# Holding On to Levodione Reductase: A Guided Tour of One Binding Site

How does a small protein hold a surface that is greasy in the middle and charged around the rim? That is the problem posed here by levodione reductase, a bacterial enzyme, and the binder facing it is a minibinder of 63 residues.

Target: MTLDTTEVAFVTGAGSGIGAAVATRLAARGAATVLFDVSRDGLDRTSTAILAAGGDAMPIGGDVSDDDSVAAAVGAALDRYGALDTVVTCAGIEGDIVPVADMTVQNWRRVLDVNLTGTFLTARHTIPSLVERGGGSFVAVSSDGGVKGTEGFGAYCASKHGVVGLVRCLALEYARRGVRSNAVLPGFIETPMSDRFLSGLEPAEIDRFLAAVPAGRFGKPEEVAAAIAFLASDESAYTNGHLYVMDGGTSAGDLG

Starting binder: MTLEEVLSFLNELAKFMDGEARFEIMELVEEASEDEDPTEEDIDEILPVAREILRAYLESQES

The predicted pose of the binder on its target:
Amino acid sequence: MTLDTTEVAFVTGAGSGIGAAVATRLAARGAATVLFDVSRDGLDRTSTAILAAGGDAMPIGGDVSDDDSVAAAVGAALDRYGALDTVVTCAGIEGDIVPVADMTVQNWRRVLDVNLTGTFLTARHTIPSLVERGGGSFVAVSSDGGVKGTEGFGAYCASKHGVVGLVRCLALEYARRGVRSNAVLPGFIETPMSDRFLSGLEPAEIDRFLAAVPAGRFGKPEEVAAAIAFLASDESAYTNGHLYVMDGGTSAGDLG
Amino acid sequence: MTLEEVLSFLNELAKFMDGEARFEIMELVEEASEDEDPTEEDIDEILPVAREILRAYLESQES
Repeated sequence: MTLDTTEVAFVTGAGSGIGAAVATRLAARGAATVLFDVSRDGLDRTSTAILAAGGDAMPIGGDVSDDDSVAAAVGAALDRYGALDTVVTCAGIEGDIVPVADMTVQNWRRVLDVNLTGTFLTARHTIPSLVERGGGSFVAVSSDGGVKGTEGFGAYCASKHGVVGLVRCLALEYARRGVRSNAVLPGFIETPMSDRFLSGLEPAEIDRFLAAVPAGRFGKPEEVAAAIAFLASDESAYTNGHLYVMDGGTSAGDLG
Repeated sequence: MTLEEVLSFLNELAKFMDGEARFEIMELVEEASEDEDPTEEDIDEILPVAREILRAYLESQES
């Protein structure tokens, strides 16, 4: 990376989890980071950490499911930095966990609005800037639920499958304009809560709980962020329309 | 620890279970969702309940 071009990254869901880790990782490599999240407290934590480390952070409160909110956030980012190079959509919710026939229409709509419509609205308002810049990287956080189902997670899985479909369309539509579009599909990702939960279990209970994961552990938000940083770099210049599964081997087969 | 982090973990935990156990975790999620960010005392109340649900589930699978 040369000093005559500063990367500008727009990250949704940047107030916590994977999004916070992504923003931190990109800022550490010298990107100016625009942080978009509904949570003011989350944005304050992420931006404070980035600024304390000497990075560049612009926190913007808003809702990915609201077209005007996304348009305003992208507009503010462009007013401040002049362009976008990297866009990462990490905002998402699981919704209510119920069988499909028992699911309310309101829960269905809310989950799709945040996870799928929010990804669409972010792409709608950021892709033109990537094209005008002469290229860039769009990375969407889907889930292992973007390629398989889980009982009770019908709205979530439908929305995450939809994100995969959208990414594939973006990859085809904008490749000749220098824009790559990829999805990351994480499995189980560690949180402070998961660590505390496991600390109160016997070793045999932990082994049975994690039996479905060949790696024997949850992934870390920083590991997902590293994959996203790779997809947002010249090192992945030939990767476009890819579904990057990160699940510790869970979907590779059965352990028996 | 934020409310979002607590709820995300409980939802992930629900994925490992089925039947009554999944329902019990989902009720715990619903109860936790009524509060602002949880205190340490809130978390100390949630985790033992979640562990008991998991233990009962694991015992039910031993046949």

On the target, F188, M193, F197 and F209 offer oily and aromatic surface. Around them sit the positive R196 and R208 and the negative E94, D144, E151 and E205. Some of the target's backbone is also open to hydrogen bonds. A binder must fill the greasy part and match the charges. The starting binder does this with three helices, mostly the first and third.

Every structure and every verdict below was computed by a model, not measured at the bench. In each round, mutations are tried on the baseline, the best design so far, and are kept only if the prediction improves.

## Round 1: E40Y/R51L

Q: Does E40Y/R51L leave the target bound more firmly than the baseline does?

A: No, less firmly, by prediction. Both residues sit on the binder's helix 3. In the baseline, E40 forms a salt bridge with the target's R196, while the R51 side chain hydrogen-bonds to the backbone of R196 and F197 and packs on F197, G200 and L201. The model gives no reliable placement for either new side chain. Still, leucine cannot make R51's hydrogen bonds and tyrosine carries no charge for R196, so lost polar contacts are a plausible cause. The baseline stands.

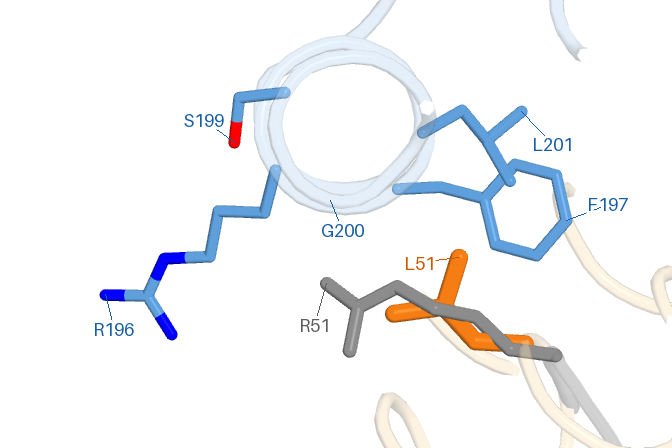
Close-up of R51L, with the old side chain in gray, the new one in orange and target residues R196, F197, S199, G200 and L201 in blue. Each close-up shows one of several predicted models, with close polar atoms joined by dashes; only those that persist from model to model count as bonds in the text.

## Round 2: L13M/D37L

Q: Might the L13M/D37L variant be expected to bind the target more poorly?

A: Yes, poorer binding is expected. L13, on helix 1, packs against the target's F197 and F209. The binder's D37, in a loop, lies near the target's D41, two negative charges close together. Removing that repulsion might sound helpful, yet the pair is predicted to lose. The new side chains are not placed with confidence, so the contacts cannot say which mutation costs more. Neither is kept.

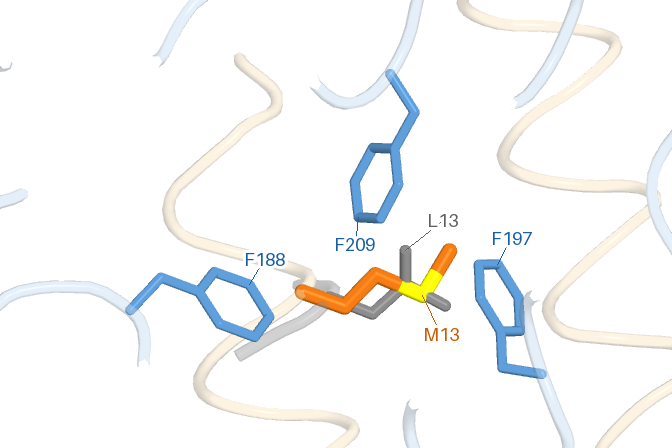
Close-up of L13M beside target residues F188, F197 and F209.

## Round 3: M26R/L58I

Q: Is it true that M26R/L58I would leave binding to the target unaffected?

A: Yes, essentially unaffected, according to the model. On helix 2, M26 packs on I97 and V98; R26 keeps only I97. On helix 3, L58 packs on R208 and its backbone hydrogen-bonds to that residue. I58 loses the hydrogen bond but packs on E205 as well as R208. These small gains and losses may roughly cancel. The baseline is unchanged.

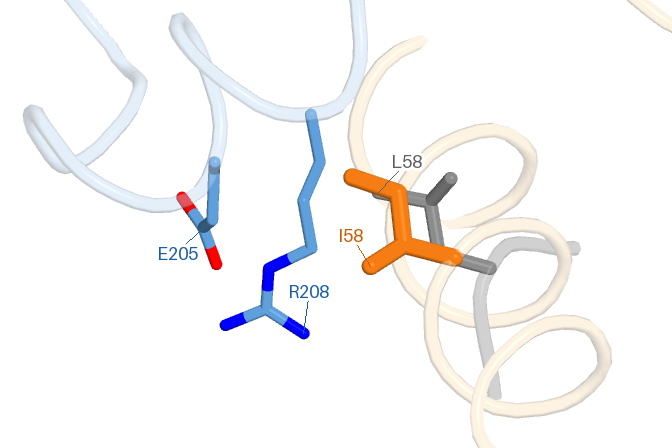
Close-up of L58I beside target residues E205 and R208.

## Round 4: E5K/L54S

Q: Does E5K/L54S strengthen how the binder holds onto the target?

A: No, binding is predicted to get weaker. E5, on helix 1, only grazes the target's M193. L54, on helix 3, is buried more deeply, packing on F197, L201 and F209. Neither replacement has a trustworthy modelled position. Serine is small and polar, a poor stand-in for leucine among oily neighbors, which may explain the loss, though E5K also reverses a charge. Both are dropped.

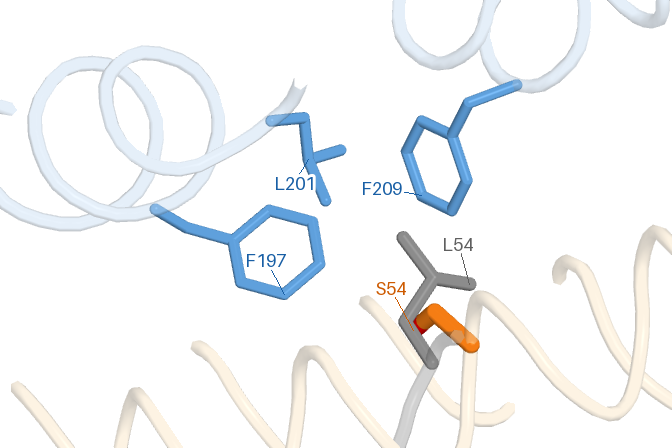
Close-up of L54S beside target residues F197, L201 and F209.

## Round 5: E12Q/F16M

Q: Can E12Q/F16M be regarded as beneficial for engagement of the target?

A: Yes, the prediction is that it is beneficial. Both positions are on helix 1. E12 packs on F188 but sits near E94, like charge facing like. Q12 keeps the packing, has no charge to be repelled, and its side chain hydrogen-bonds to the backbone of I189. F16 packs on F188 and F209; M16 holds both and adds F218. Elsewhere, K15 gains a salt bridge with D144 and R22 one with E151. Relief of repulsion at position 12 is a reasonable part of the explanation, but the two mutations are not separated. Both join the baseline.

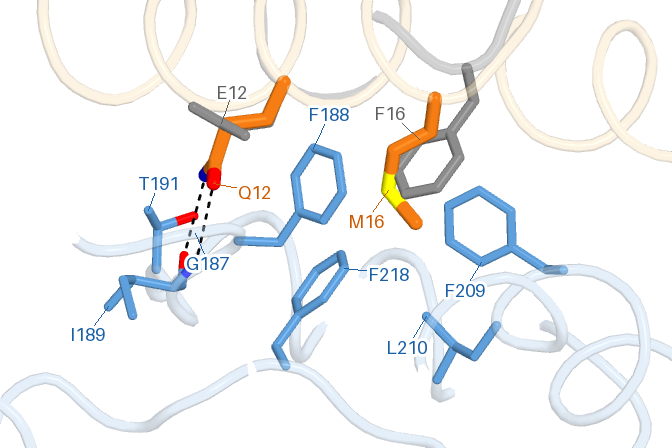
Close-up of F16M and E12Q beside target residues G187, F188, I189, T191, F209, L210 and F218.

## Round 6: R22Y/R51D/E59K

Q: Before I put R22Y/R51D/E59K on the order sheet, tell me: does it hurt binding to the target?

A: Yes, the predicted binding suffers badly. R22, on helix 2, forms a salt bridge with E151 and hydrogen-bonds to its backbone. R51 holds the backbone of R196 and F197, as before. E59, near the end of helix 3, has only a light touch on R208. The model places none of the new side chains reliably. Two well-connected arginines disappear at once, and R51D puts a negative charge where a positive one was, so the size of the drop is understandable even if it cannot be divided up. The baseline stays.

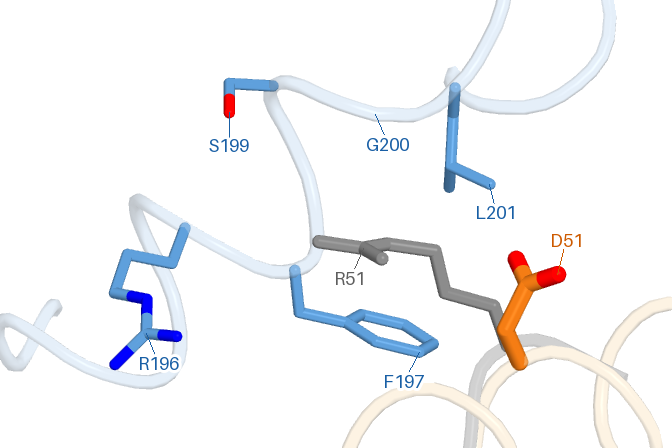
Close-up of R51D beside target residues R196, F197, S199, G200 and L201.

## Round 7: E59R/E62I

Q: Does the target end up bound more firmly with E59R/E62I than with the baseline?

A: No, just as firmly, the model suggests. E62, at the tail of helix 3, packs on R208 and forms a salt bridge with it. I62 has no charge and only brushes R208, as R59 does. N11 gains a hydrogen bond to E94, which may offset part of the loss. The mutations are not carried forward.

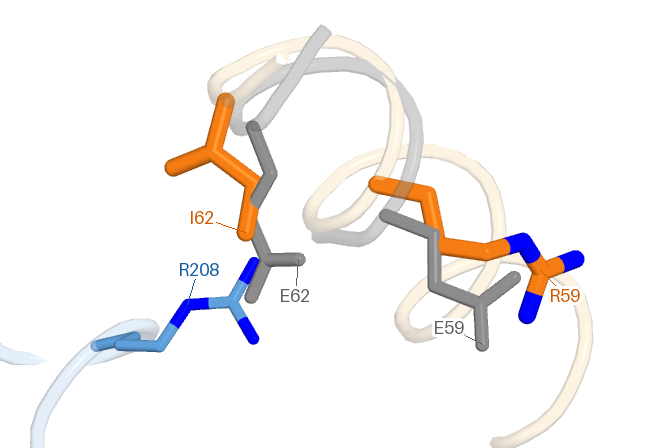
Close-up of E62I and E59R beside target residue R208.

## Round 8: F9I/I43M

Q: Would you expect the F9I/I43M variant to bind the target more poorly?

A: Yes, poorer binding is predicted. F9, on helix 1, packs on M193, S194 and F197, and I9 still reaches all three. On helix 3, I43 packs on R196, while M43 finds no lasting contact. V6 also lets go of M193, and Q12 of F188. Isoleucine is smaller than phenylalanine and has no aromatic ring, so it may fill the site less well. The baseline holds.

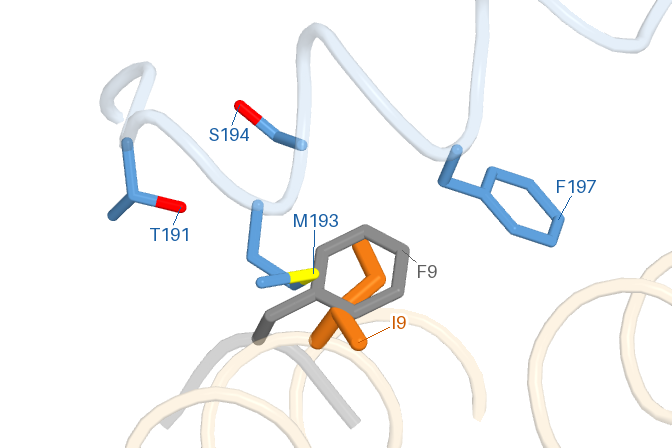
Close-up of F9I beside target residues T191, M193, S194 and F197.

## Round 9: L13N/D44R

Q: Would L13N/D44R leave binding to the target unaffected?

A: No, binding is predicted to drop. N13 keeps F209 but loses F197. On helix 3, D44 forms a salt bridge with R196; R44 instead sets positive against positive. That repulsion, along with a polar side chain between two aromatics, is a likely reason, although the shares are unknown. Neither mutation is kept.

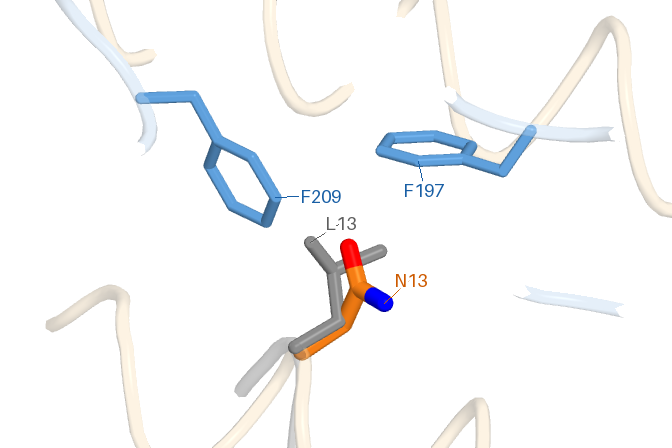
Close-up of L13N beside target residues F197 and F209.

## Round 10: M16F/R51S

Q: Does M16F/R51S strengthen the binder's hold on the target?

A: No, the model expects a weaker hold. M16 packs on F188, F209 and F218, and R51 supplies its backbone hydrogen bonds and packing. Neither new side chain settles into a dependable pose. Serine is too short to replace arginine's reach, which may matter here, but the return to phenylalanine at 16 could contribute too. The baseline remains.

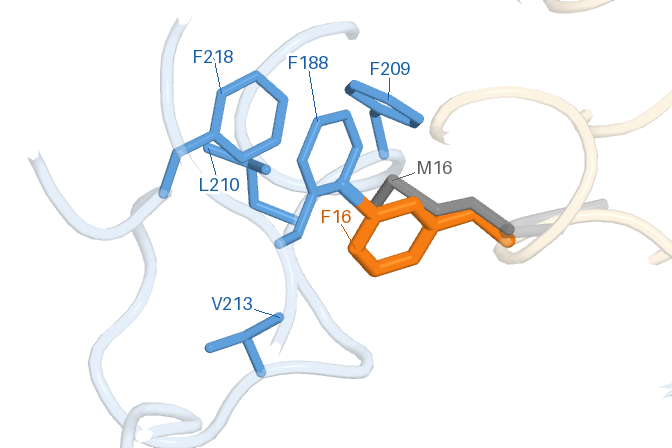
Close-up of M16F beside target residues F188, F209, L210, V213 and F218.

## Round 11: Q12E/L58Q

Q: Can Q12E/L58Q be regarded as beneficial for engaging the target?

A: No, it is predicted to be detrimental. E12 still packs on F188 but loses the hydrogen bond to I189's backbone and is again a negative charge near E94. Q58 gains a side-chain hydrogen bond to the backbone of E205, while position 58's own backbone bond to R208 disappears. Renewed repulsion at E94 is a sensible suspect, not a proven one. Both mutations are discarded.

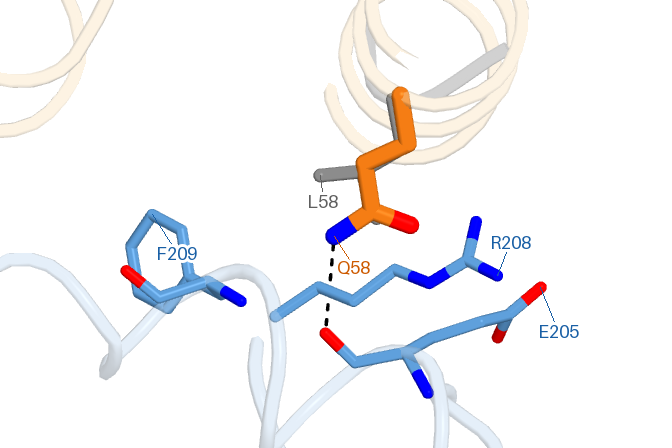
Close-up of L58Q beside target residues E205, R208 and F209.

## Round 12: M16Q/R51K

Q: Before M16Q/R51K goes on the order sheet, does it hurt binding to the target?

A: Yes, binding is expected to suffer. Q16 keeps F188 and F209 but gives up F218. K51 keeps the positive charge and all of R51's packing, on F197, G200 and L201, yet loses the hydrogen bonds to the backbone of R196 and F197. Those bonds may therefore matter beyond charge alone, though polar Q16 in an aromatic setting clouds the reading. The baseline is unchanged.

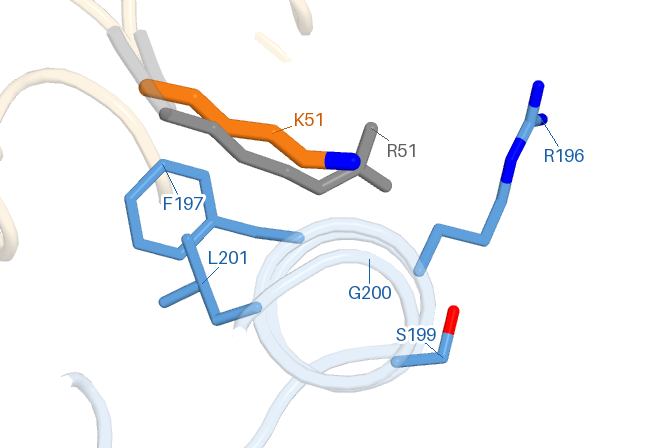
Close-up of R51K beside target residues R196, F197, S199, G200 and L201.

## Round 13: E4D/Q12N/L47N

Q: Does E4D/Q12N/L47N hold the target more firmly than the baseline does?

A: No, less firmly, by prediction. E4's faint touch on I93 vanishes. N12, one carbon shorter than glutamine, just grazes F188 and I189 and loses its hydrogen bond. On helix 3, L47 packs on M193, R196 and F197; N47 drops R196. K15's salt bridge with D144 goes as well. A shorter side chain at 12 and a polar one at 47 both fit the result. None of the three is kept.

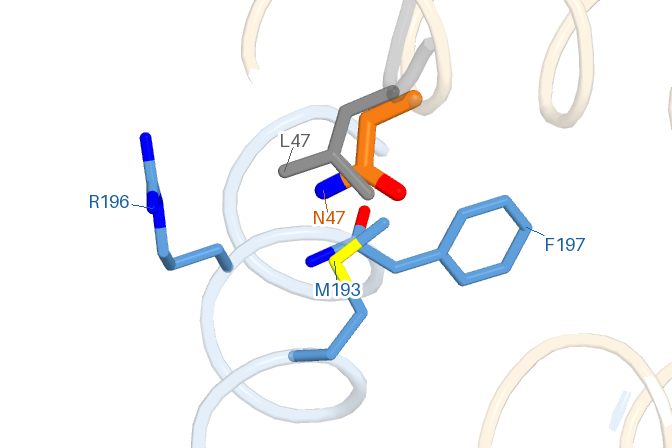
Close-up of L47N beside target residues M193, R196 and F197.

## Round 14: L47Y/R51E

Q: Might L47Y/R51E be expected to bind the target more poorly?

A: Yes, poorer binding is predicted. Y47 touches the same three residues as L47. E51 keeps only F197, losing the hydrogen bonds and the packing on G200 and L201. E40's salt bridge with R196 and L58's backbone bond to R208 also go, despite some new packing from helix 2. The contacts point toward position 51 as the larger problem, but tyrosine is not cleared. The baseline stands.

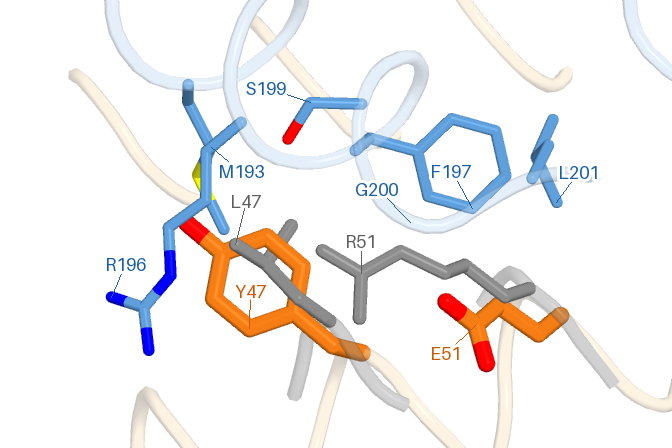
Close-up of R51E and L47Y beside target residues M193, R196, F197, S199, G200 and L201.

## Round 15: M1A/E59Q

Q: Is binding to the target left unaffected by M1A/E59Q?

A: Yes, essentially unaffected, the model predicts. M1, at the chain's start, packs on P192 and M193; A1, much smaller, grazes only M193. Q59 touches R208 as lightly as E59 did. A few contacts from K15, I43 and I46 also fade, so the contacts alone would suggest a loss that the prediction does not show. The mutations are not adopted.

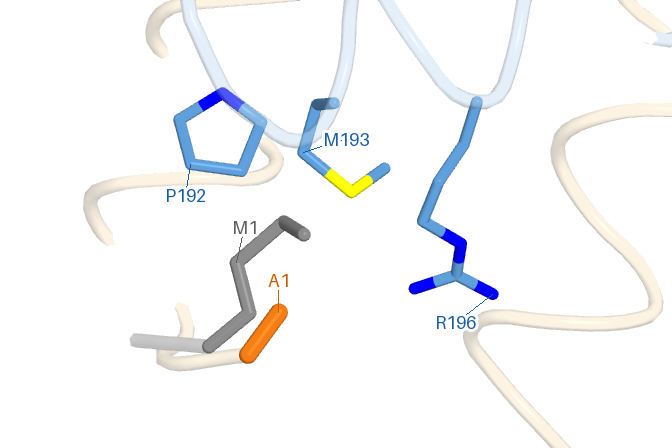
Close-up of M1A beside target residues P192, M193 and R196.

## Round 16: K15R/E62D

Q: Does K15R/E62D strengthen the binder's grip on the target?

A: Yes, it is predicted to strengthen binding. On helix 1, R15 keeps the salt bridge with D144 and the packing on F153 and F188, losing T150. D62 keeps the salt bridge with R208 but not the packing. Both swaps preserve charge, which fits a site with D144 and R208 in those places. The contacts do not show where the gain comes from. Both mutations enter the baseline.

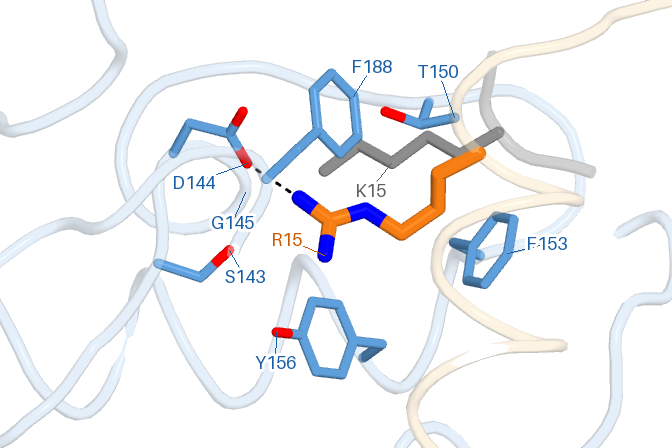
Close-up of K15R beside target residues S143, D144, G145, T150, F153, Y156 and F188.

## Round 17: L3Q/E5D

Q: Can L3Q/E5D be regarded as beneficial for engagement of the target?

A: Yes, the model calls it beneficial. Both positions are near the start of helix 1. Neither L3 nor Q3 has a lasting contact with the target, and D5 packs on P192 just as E5 did. The listed contacts leave the improvement unexplained. Both mutations are carried forward.

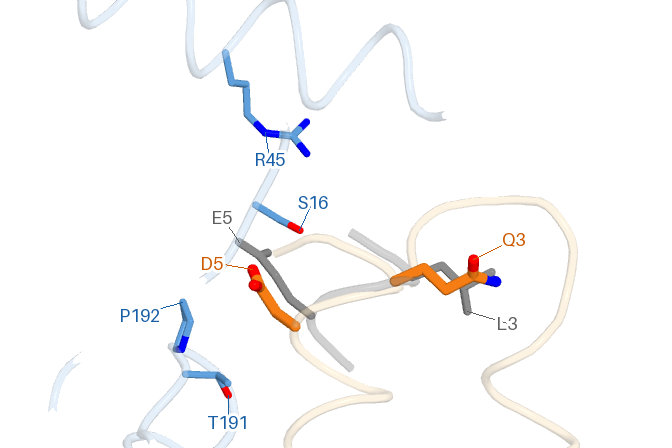
Close-up of E5D and L3Q beside target residues S16, R45, T191 and P192.

## Round 18: M17L/M26R/Q61L

Q: Before I order M17L/M26R/Q61L, does it hurt binding to the target?

A: No, it is actually predicted to help. Position 17, in a loop, has no steady contact before or after, and position 61, late in helix 3, barely meets R208 either way. On helix 2, M26 packs on I97; R26 keeps that packing and adds a side-chain hydrogen bond to I97's backbone. That bond is the clearest candidate for the gain, but M26R came out neutral beside L58I in an earlier baseline, so caution is due. All three mutations are kept.

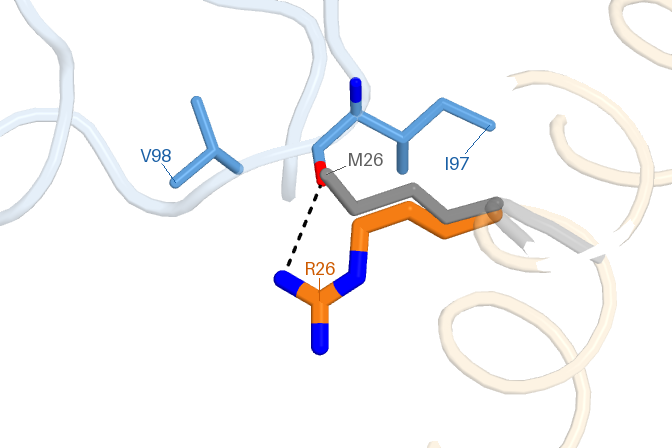
Close-up of M26R beside target residues I97 and V98.

## Where the baseline ends up

The rounds stop here, and the last baseline is the overall best. It carries L3Q, E5D, E12Q, K15R, F16M, M17L, M26R, Q61L and E62D, and is predicted to bind far better than the starting design.

Final binder: MTQEDVLSFLNQLARMLDGEARFEIRELVEEASEDEDPTEEDIDEILPVAREILRAYLESLDS

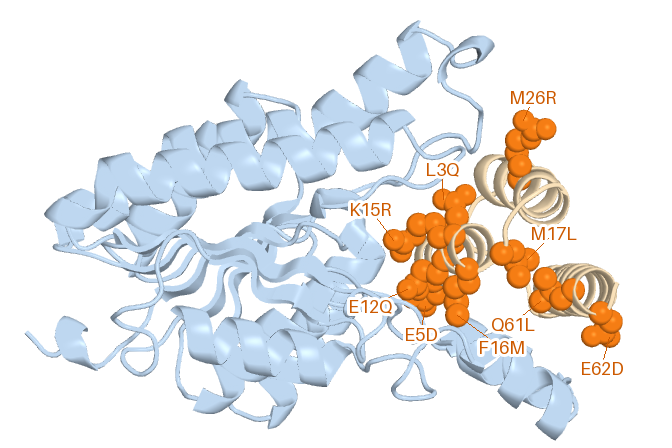
The whole final complex, with the target in pale blue, the binder in pale orange and the side chains that differ from the start as orange spheres.

## What this target wants from a binder

The predictions favor an oily core. Leucine at 13, 47 and 54 and phenylalanine at 9 face M193, F197 and F209, and every replacement tried there sits in a losing combination. At 16, methionine is favored over phenylalanine and glutamine, though always with a partner mutation in play.

Around that core, they favor matched charge: acids at 40 and 44 for R196, and a base at 15 for D144. An acid at 62 can pair with R208, but losing it in E62I did no predicted harm.

Arginine at 51 looks hard to replace. Leucine, aspartate, serine, lysine and glutamate all appear in weaker variants, none tested alone, and none is shown keeping its hydrogen bonds to the target's backbone. Glutamine at 12 is favored over glutamate, which faces E94, and over the shorter asparagine. Arginine at 26 ranges from neutral to helpful, depending on its company.

What to avoid, on these predictions, is polar side chains in the greasy center, like charges beside R196 or E94, and the loss of arginine at 51. The edge positions 1 and 59 seem more forgiving. All of this awaits an experiment.